# Changing a nanobody against an acyl-CoA-binding protein-like target

Our target is the acyl-CoA-binding protein-like protein of Eleutherodactylus coqui.

Here is the target sequence: MAEAAFQRAKELVRQLRCKPSDVVEVEFNALVKQAHLGNVNTKRPPLRELLARLEWDAWKRLEGTSQSDAMIRCINMAEELRLKDCKP

And here is our starting binder, a nanobody: EVQLVESGGGLVQPGGSLRLSCAASGRWSSVKLLGWFRQAPGKGRELVASILRLFPDTYYPDSVEGRFTISRDNAKRMVYLQMNSLRAEDTAVYYCAADTRKIGAPPDYYWGQGTQVTVSS

Predicted starting complex, target first:
């Protein structure tokens, strides 16, 4: 049910004409990981890898969110981003 | 496309301090991470400090931890490196770098032309 809409949401965000901010992109990618894999299941990246750590920490903050809830949040976020694409 | 211009290098005695500056122009919004690298003669470039553009996170290797401090001013599009307790082995050309990679992609650095730091008595 939500799986097809989730896949469409990922594709929709990939196709945005105006890239979302880094903060938004990190949050969306974390939701995608939570939806796909559930709770974080890797070690925190080494200190040198600042961007990887940022992405991992965002995923860690979603710990406890069900995969179905994460899918719904991706779908809602993708629609909000679609509506605001290239608008002030 | 990001252009970077370093300044502040020079000759300093061991134990001294220098502050490097880096002015960025171009597509600042594409920059994810800013850093300082150095290259001594006959050696490869070595990361000595990095900072995220939109977050306070920083990194330093053990060789400079506690002596060097990276900072940035997003409004002025400036990056700084405060170097304290300088040693002869810190002698190198210092480069400002901006990583514009897409999240999840390999690094995509833009580089300044470098500024010479020489630590000698």
């Amino acid at each position: 049910m939500a799986e097809a809409a989730f896949q469409r949401a990922k594709e929709l965000v990939r196709q945005l004409r105006c890239k979302p901010s880094d903060v938004v992109e990190v949050e969306f990618n974390a939701l995608v990981k939570q939806a796909h894999l559930g709770n974080v299941n890797t070690k925190r990246p080494p200190l040198r890898e600042l961007l990887a750590r940022l992405e991992w920490d965002a995923w860690k903050r979603l710990e406890g969110t069900s995969q179905s809830d994460a899918m719904i949040r991706c779908i809602n976020m993708a629609e909000e981003l679609r509506l605001k694409d290239c608008k002030p | 496309e990001v252009q970077l211009v370093e300044s502040g290098g020079g000759l300093v005695q061991p134990g001294g301090s220098l502050r490097l500056s880096c002015a960025a122009s171009g597509r600042w919004s594409s920059v994810k991470l800013l850093g300082w690298f150095r290259q001594a003669p006959g050696k490869g470039r070595e990361l000595v400090a990095s900072i995220l553009r939109l977050f306070p996170d920083t990194y330093y290797p053990d060789s400079v931890e506690g002596r060097f401090t990276i900072s940035r001013d997003n409004a002025k599009r400036m990056v700084y490196l405060q170097m304290n307790s300088l040693r002869a082995e810190d002698t190198a050309v210092y480069y400002c770098a901006a990583d514009t990679r897409k999240i999840g992609a390999p690094p995509d650095y833009y580089w300044g032309q470098g500024t010479q730091v020489t630590v000698s008595s």

Every structure and every shift in binding we discuss is predicted rather than measured.

## L54E

We begin in CDR2 with L54E, which in terms of predicted binding is an improvement over the starting design. The binder's Leu54 simply rests against the target's Asp22. Glutamate keeps that contact and adds a hydrogen bond to the Asp22 backbone, while the binder's Phe55 also settles against Asp22. These gains seem to outweigh bringing like charges together. This mutant becomes the template, meaning the best design so far, on which we make the next change.

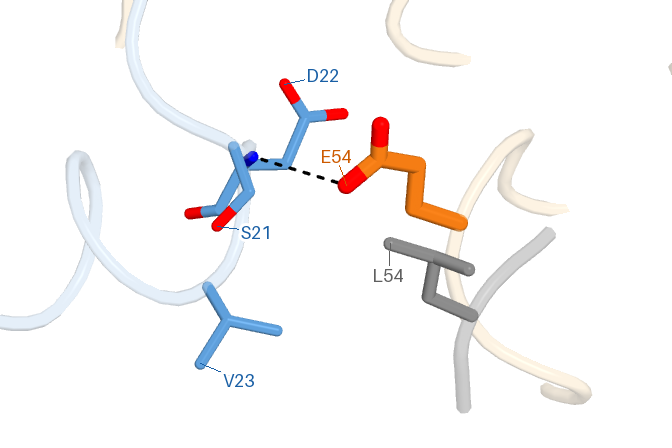
L54E beside the target's Ser21, Asp22 and Val23, with the old side chain gray, the new one orange and the target's residues blue. Only one of the repeated predictions is pictured each time, with dashes for its possible hydrogen bonds; the text follows the consensus of the predictions, so the two can differ.

## R101W

The bottom line on R101W, in CDR3: poorer predicted binding. Arg101 lies against the target's Leu51. Tryptophan touches both Leu51 and Glu55, but the binder's Ile103 loses its own contact with Glu55, so the bulky ring may be crowding a useful neighbor. We keep arginine.

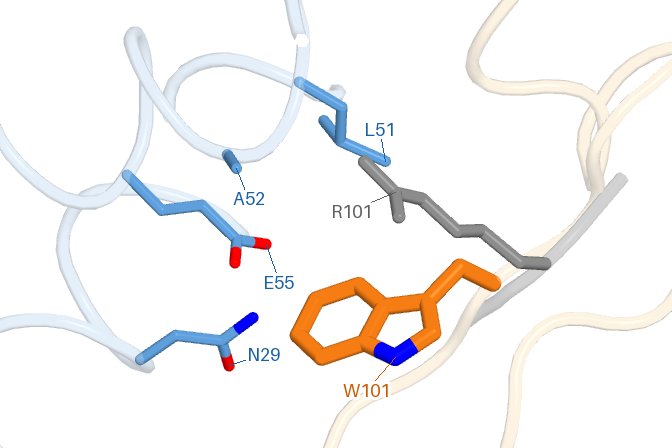
R101W with the target's Asn29, Leu51, Ala52 and Glu55.

## I103N

For the I103N mutant, we'd expect binding to be weaker than the template's. Ile103, also in CDR3, nestles among Glu25, Val26, Asn29 and Glu55 on the target's helices. Asparagine only grazes Asn29 and Glu55. Polar as much of this patch is, it appears to reward a nonpolar side chain that fills the space, and isoleucine stays.

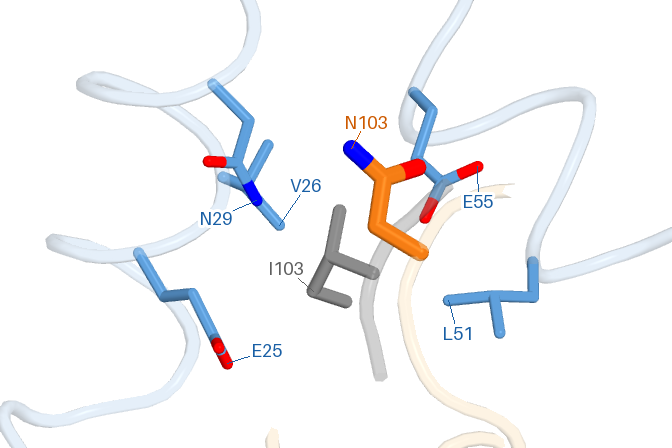
I103N among the target's Glu25, Val26, Asn29, Leu51 and Glu55.

## E54I

Back in CDR2, we have E54I, and the predicted outcome is a loss of affinity. Isoleucine still sits against the target's Asp22 and removes the like-charge pairing. But the hydrogen bond goes, as does the contact between the binder's Phe55 and Asp22. Much as with leucine, hydrophobic contact alone seems worth less here, so we hold on to glutamate.

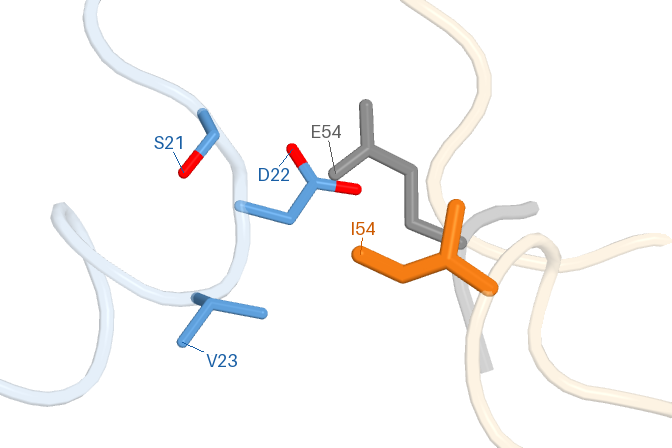
E54I beside the target's Ser21, Asp22 and Val23.

## T58I

In modelled binding, T58I is a step up from the template. Both side chains at this CDR2 position merely brush the target's Leu50, so their own contacts don't explain why. The differences lie elsewhere in the binder: Asp57 now leans on Leu50, and Ser29 gains a backbone hydrogen bond to the target's Lys19, though Arg53 also comes near that lysine's like charge. The effect may be indirect. We carry T58I forward.

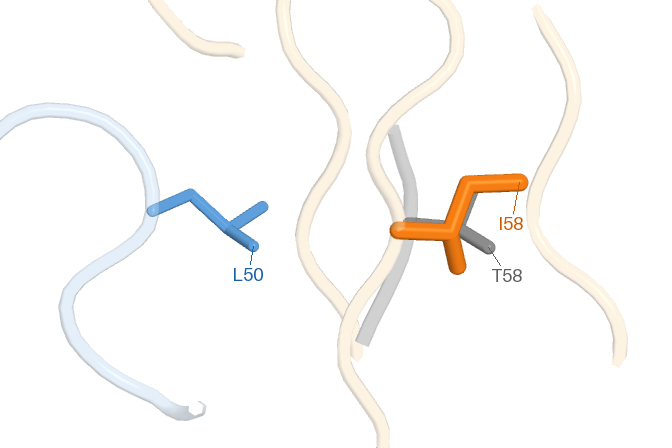
T58I next to the target's Leu50.

## F55R

For F55R, the prediction comes down to poorer binding. Phe55, in CDR2, covers the target's Asp22, Val23 and Leu54, whereas arginine retains only Leu54. You might expect a salt bridge with Asp22, but none appears, and the binder's Ser29 loses its hydrogen bond as well. A flexible, charged chain is probably a poor partner for valine and leucine. The template stands.

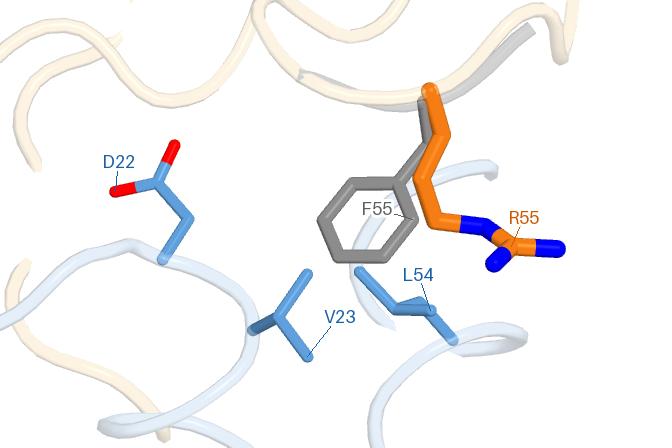
F55R with the target's Asp22, Val23 and Leu54.

## F55I

With F55I, we'd expect weaker binding than the template offers. Isoleucine preserves the contacts with the target's Val23 and Leu54 but misses Asp22. Elsewhere, the binder's Lys32 gains a salt bridge to Asp22 and its Glu54 meets Ser21, while its Asp57 slips off Leu50. Taken with the arginine result, this suggests that the ring's breadth matters as well as its hydrophobicity. Phenylalanine stays.

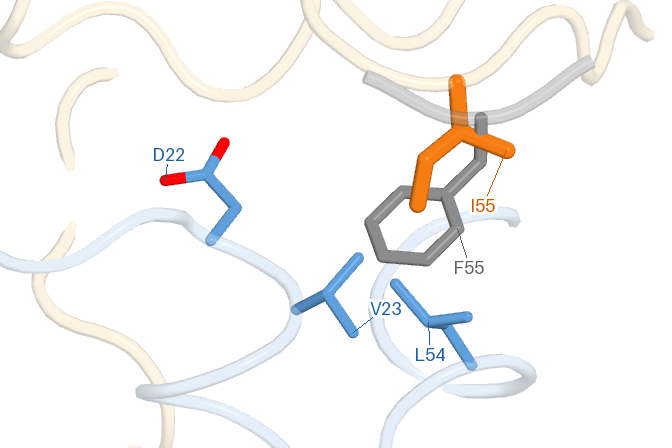
F55I with the target's Asp22, Val23 and Leu54.

## S50I

Now take S50I, where the predicted outcome is a large loss of affinity. The binder's Ser50, in CDR2, hardly touches the target's Leu50. With isoleucine, the nanobody cannot be placed reliably on the target, so we have no new contacts to interpret. Perhaps there is no room for a larger, branched side chain. We keep serine.

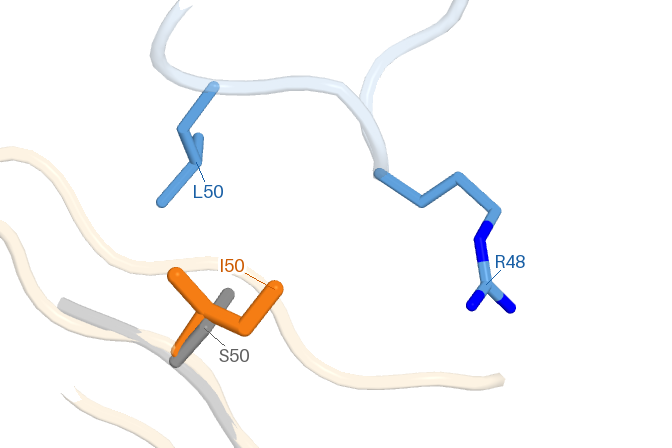
S50I near the target's Arg48 and Leu50, with the mutant laid onto the template's pose.

## D57N

As far as computed binding goes, D57N is neither a gain nor a loss. Asp57, in CDR2, rests on the target's Leu50, while asparagine only skims the target's Leu50 and Leu54. Neither the negative charge nor that closer contact looks essential. With nothing gained, the template keeps aspartate.

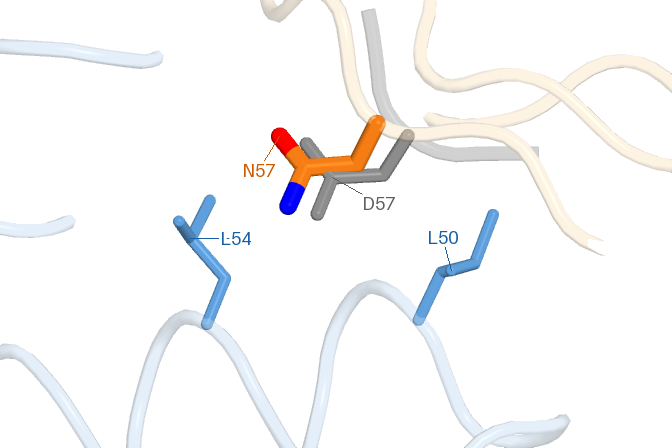
D57N beside the target's Leu50 and Leu54.

## D57L

The bottom line on D57L is poorer modelled binding. Like asparagine, leucine gives up aspartate's contact with the target's Leu50 for a light touch on Leu50 and Leu54. This time the binder's Leu33 also loses Leu50, although its Lys32 gains a salt bridge to Asp22. That extra loss may be what separates the two mutants. Putting a leucine near other leucines does not guarantee that they pack, and we stay with aspartate.

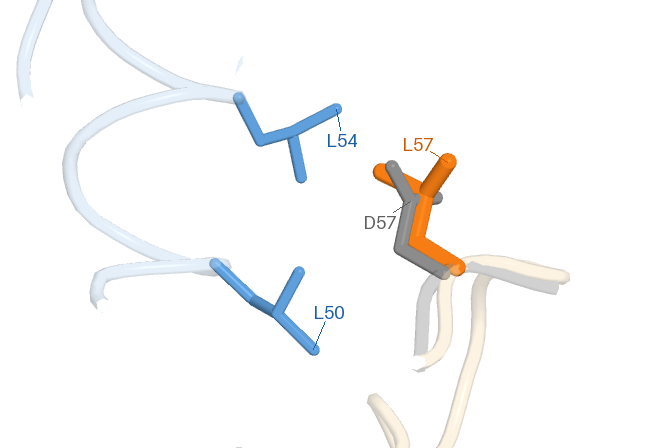
D57L beside the target's Leu50 and Leu54.

## I103F

For the I103F mutant, we'd expect stronger binding than the template's. Phenylalanine keeps isoleucine's contacts with the target's Glu25, Val26, Asn29 and Glu55, and extends to its Asp22 and Leu54. The broad ring plausibly fills the space between these helices more completely, enough to offset the binder's Asp57 coming away from Leu50. I103F joins the template.

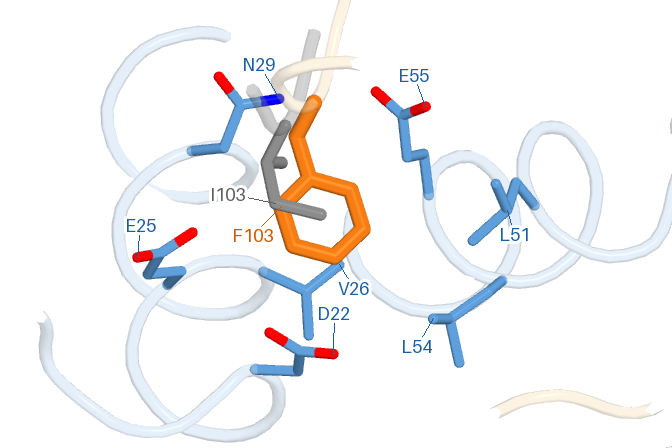
I103F among the target's Asp22, Glu25, Val26, Asn29, Leu51, Leu54 and Glu55.

## F103K

At the same position comes F103K, and the predicted outcome is a severe loss of affinity. With acidic target residues around the ring, lysine might look attractive, yet it finds no stable contact. The whole pose shifts, and in CDR1, Ser29 loses its hydrogen bond to the target's Lys19 while Lys32 leaves Asp22. We can infer that nonpolar bulk at 103 helps anchor the nanobody. Phenylalanine remains.

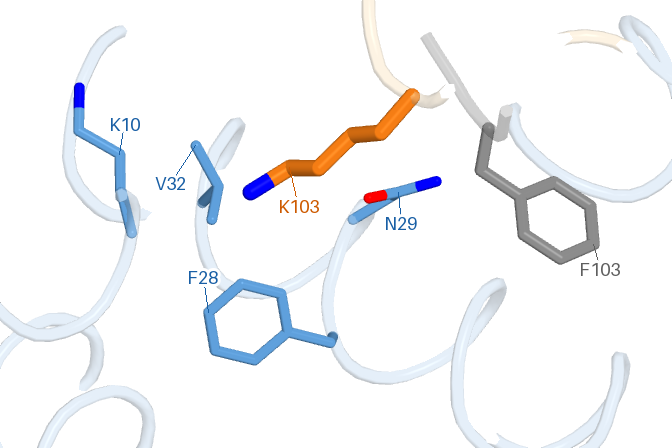
F103K with the target's Lys10, Phe28, Asn29 and Val32, the old binder laid onto the new pose.

## R101A

In terms of predicted binding, R101A is level with the template. Alanine gives up arginine's contact with the target's Leu51 and makes no lasting one of its own. The binder's Lys32 loses its contacts with Asp22 and Glu25, while its Glu54 no longer holds a like charge close to Asp22. Arginine seems dispensable in this template, which suggests that tryptophan's problem is its bulk. We leave Arg101 in place.

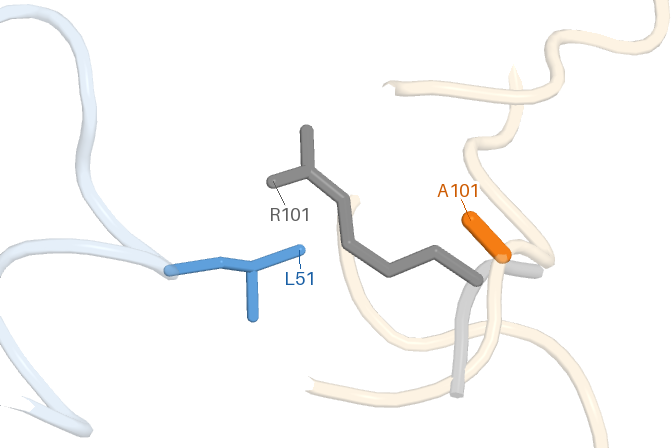
R101A next to the target's Leu51.

## G104Y

The upshot of G104Y: improved binding, as predicted. Gly104, in CDR3, offers just a backbone hydrogen bond to the target's Glu55. Tyrosine keeps it, lies against Asn29, Ala30, Lys33 and Glu55, and adds a hydrogen bond to the Glu55 backbone.

Elsewhere in the binder, Arg101 gains a salt bridge to Glu55, Phe103 reaches Leu51 and Asp57 regains Leu50, while Leu33 loses Leu50 and Lys32 loses its bridge to Glu25. The likely benefit is covering surface that glycine leaves bare. This is our new template.

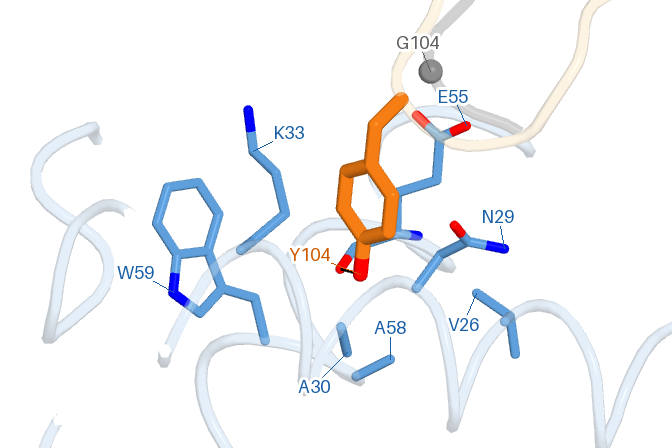
G104Y with the target's Val26, Asn29, Ala30, Lys33, Glu55, Ala58 and Trp59.

## E54S

For E54S, we'd expect binding on par with the template's. Glutamate hydrogen-bonds to the backbone of the target's Asp22. Serine also bonds to and rests against that residue, without the like charge, though the binder's Leu33 loses Leu51. Set beside leucine and isoleucine, this points to hydrogen bonding, more than charge, as what counts here. We retain glutamate.

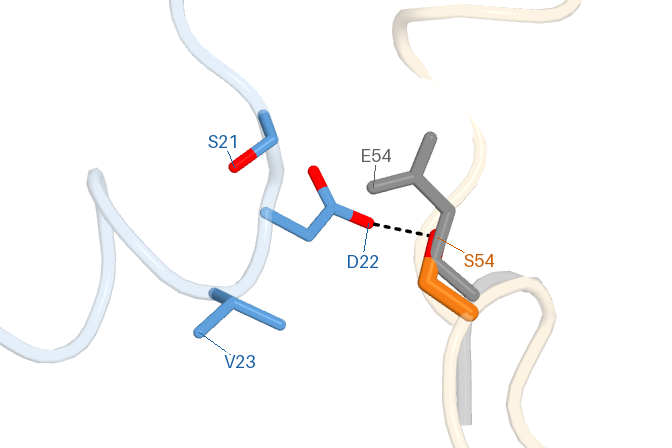
E54S beside the target's Ser21, Asp22 and Val23.

## Y104L

In computed binding, Y104L is a step backward from the template. Leucine keeps the backbone hydrogen bond to the target's Glu55 and still meets Asn29 and Glu55. But it misses Ala30 and Lys33, and has no hydroxyl for tyrosine's additional bond. The binder's Ser29 and Glu54 lose their hydrogen bonds too, although its Leu33 regains Leu50. Tyrosine's reach and polar tip may both contribute, and it stays.

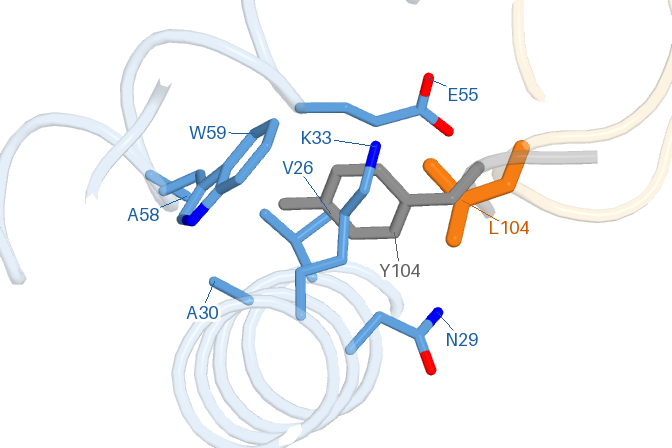
Y104L with the target's Val26, Asn29, Ala30, Lys33, Glu55, Ala58 and Trp59.

## L54E, T58I, I103F and G104Y together

Our best design overall carries these four changes. Its interface is modelled with confidence, and it is predicted to bind far better than the starting nanobody.

Here is its sequence: EVQLVESGGGLVQPGGSLRLSCAASGRWSSVKLLGWFRQAPGKGRELVASILREFPDIYYPDSVEGRFTISRDNAKRMVYLQMNSLRAEDTAVYYCAADTRKFYAPPDYYWGQGTQVTVSS

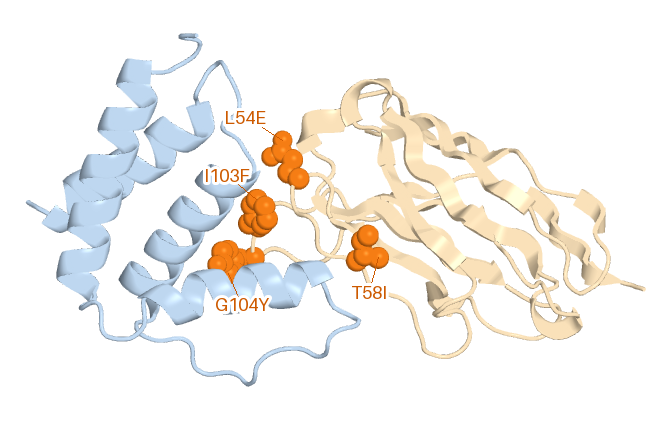
The whole final complex, with the target pale blue, the binder pale orange and the side chains that differ from the start as orange spheres.

So what does this target want from a binder? The predictions favor aromatic side chains against its helices: phenylalanine at binder position 103 by the target's Val26 and Glu55, tyrosine at 104 reaching Ala30 and Lys33, and phenylalanine at 55 over Val23 and Leu54. At binder position 54 they favor a hydrogen-bonding partner for Asp22, either glutamate or serine, and at 58 they prefer isoleucine to threonine for reasons that remain unclear.

Around these, the binder's Leu33, Leu52 and Tyr59 cover the leucine-rich stretch from the target's Leu47 to Leu54, and its Arg53 forms a salt bridge with Asp22, though no mutant tests those positions. There is some freedom for asparagine at 57 and, at least before Tyr104 arrives, for alanine at 101.

The predictions steer us away from leucine or isoleucine at binder position 54, leucine at 57, tryptophan at 101 and giving up the rings at 55, 103 or 104. Above all, they favor keeping position 50 small and keeping lysine out of position 103, however acidic its surroundings look.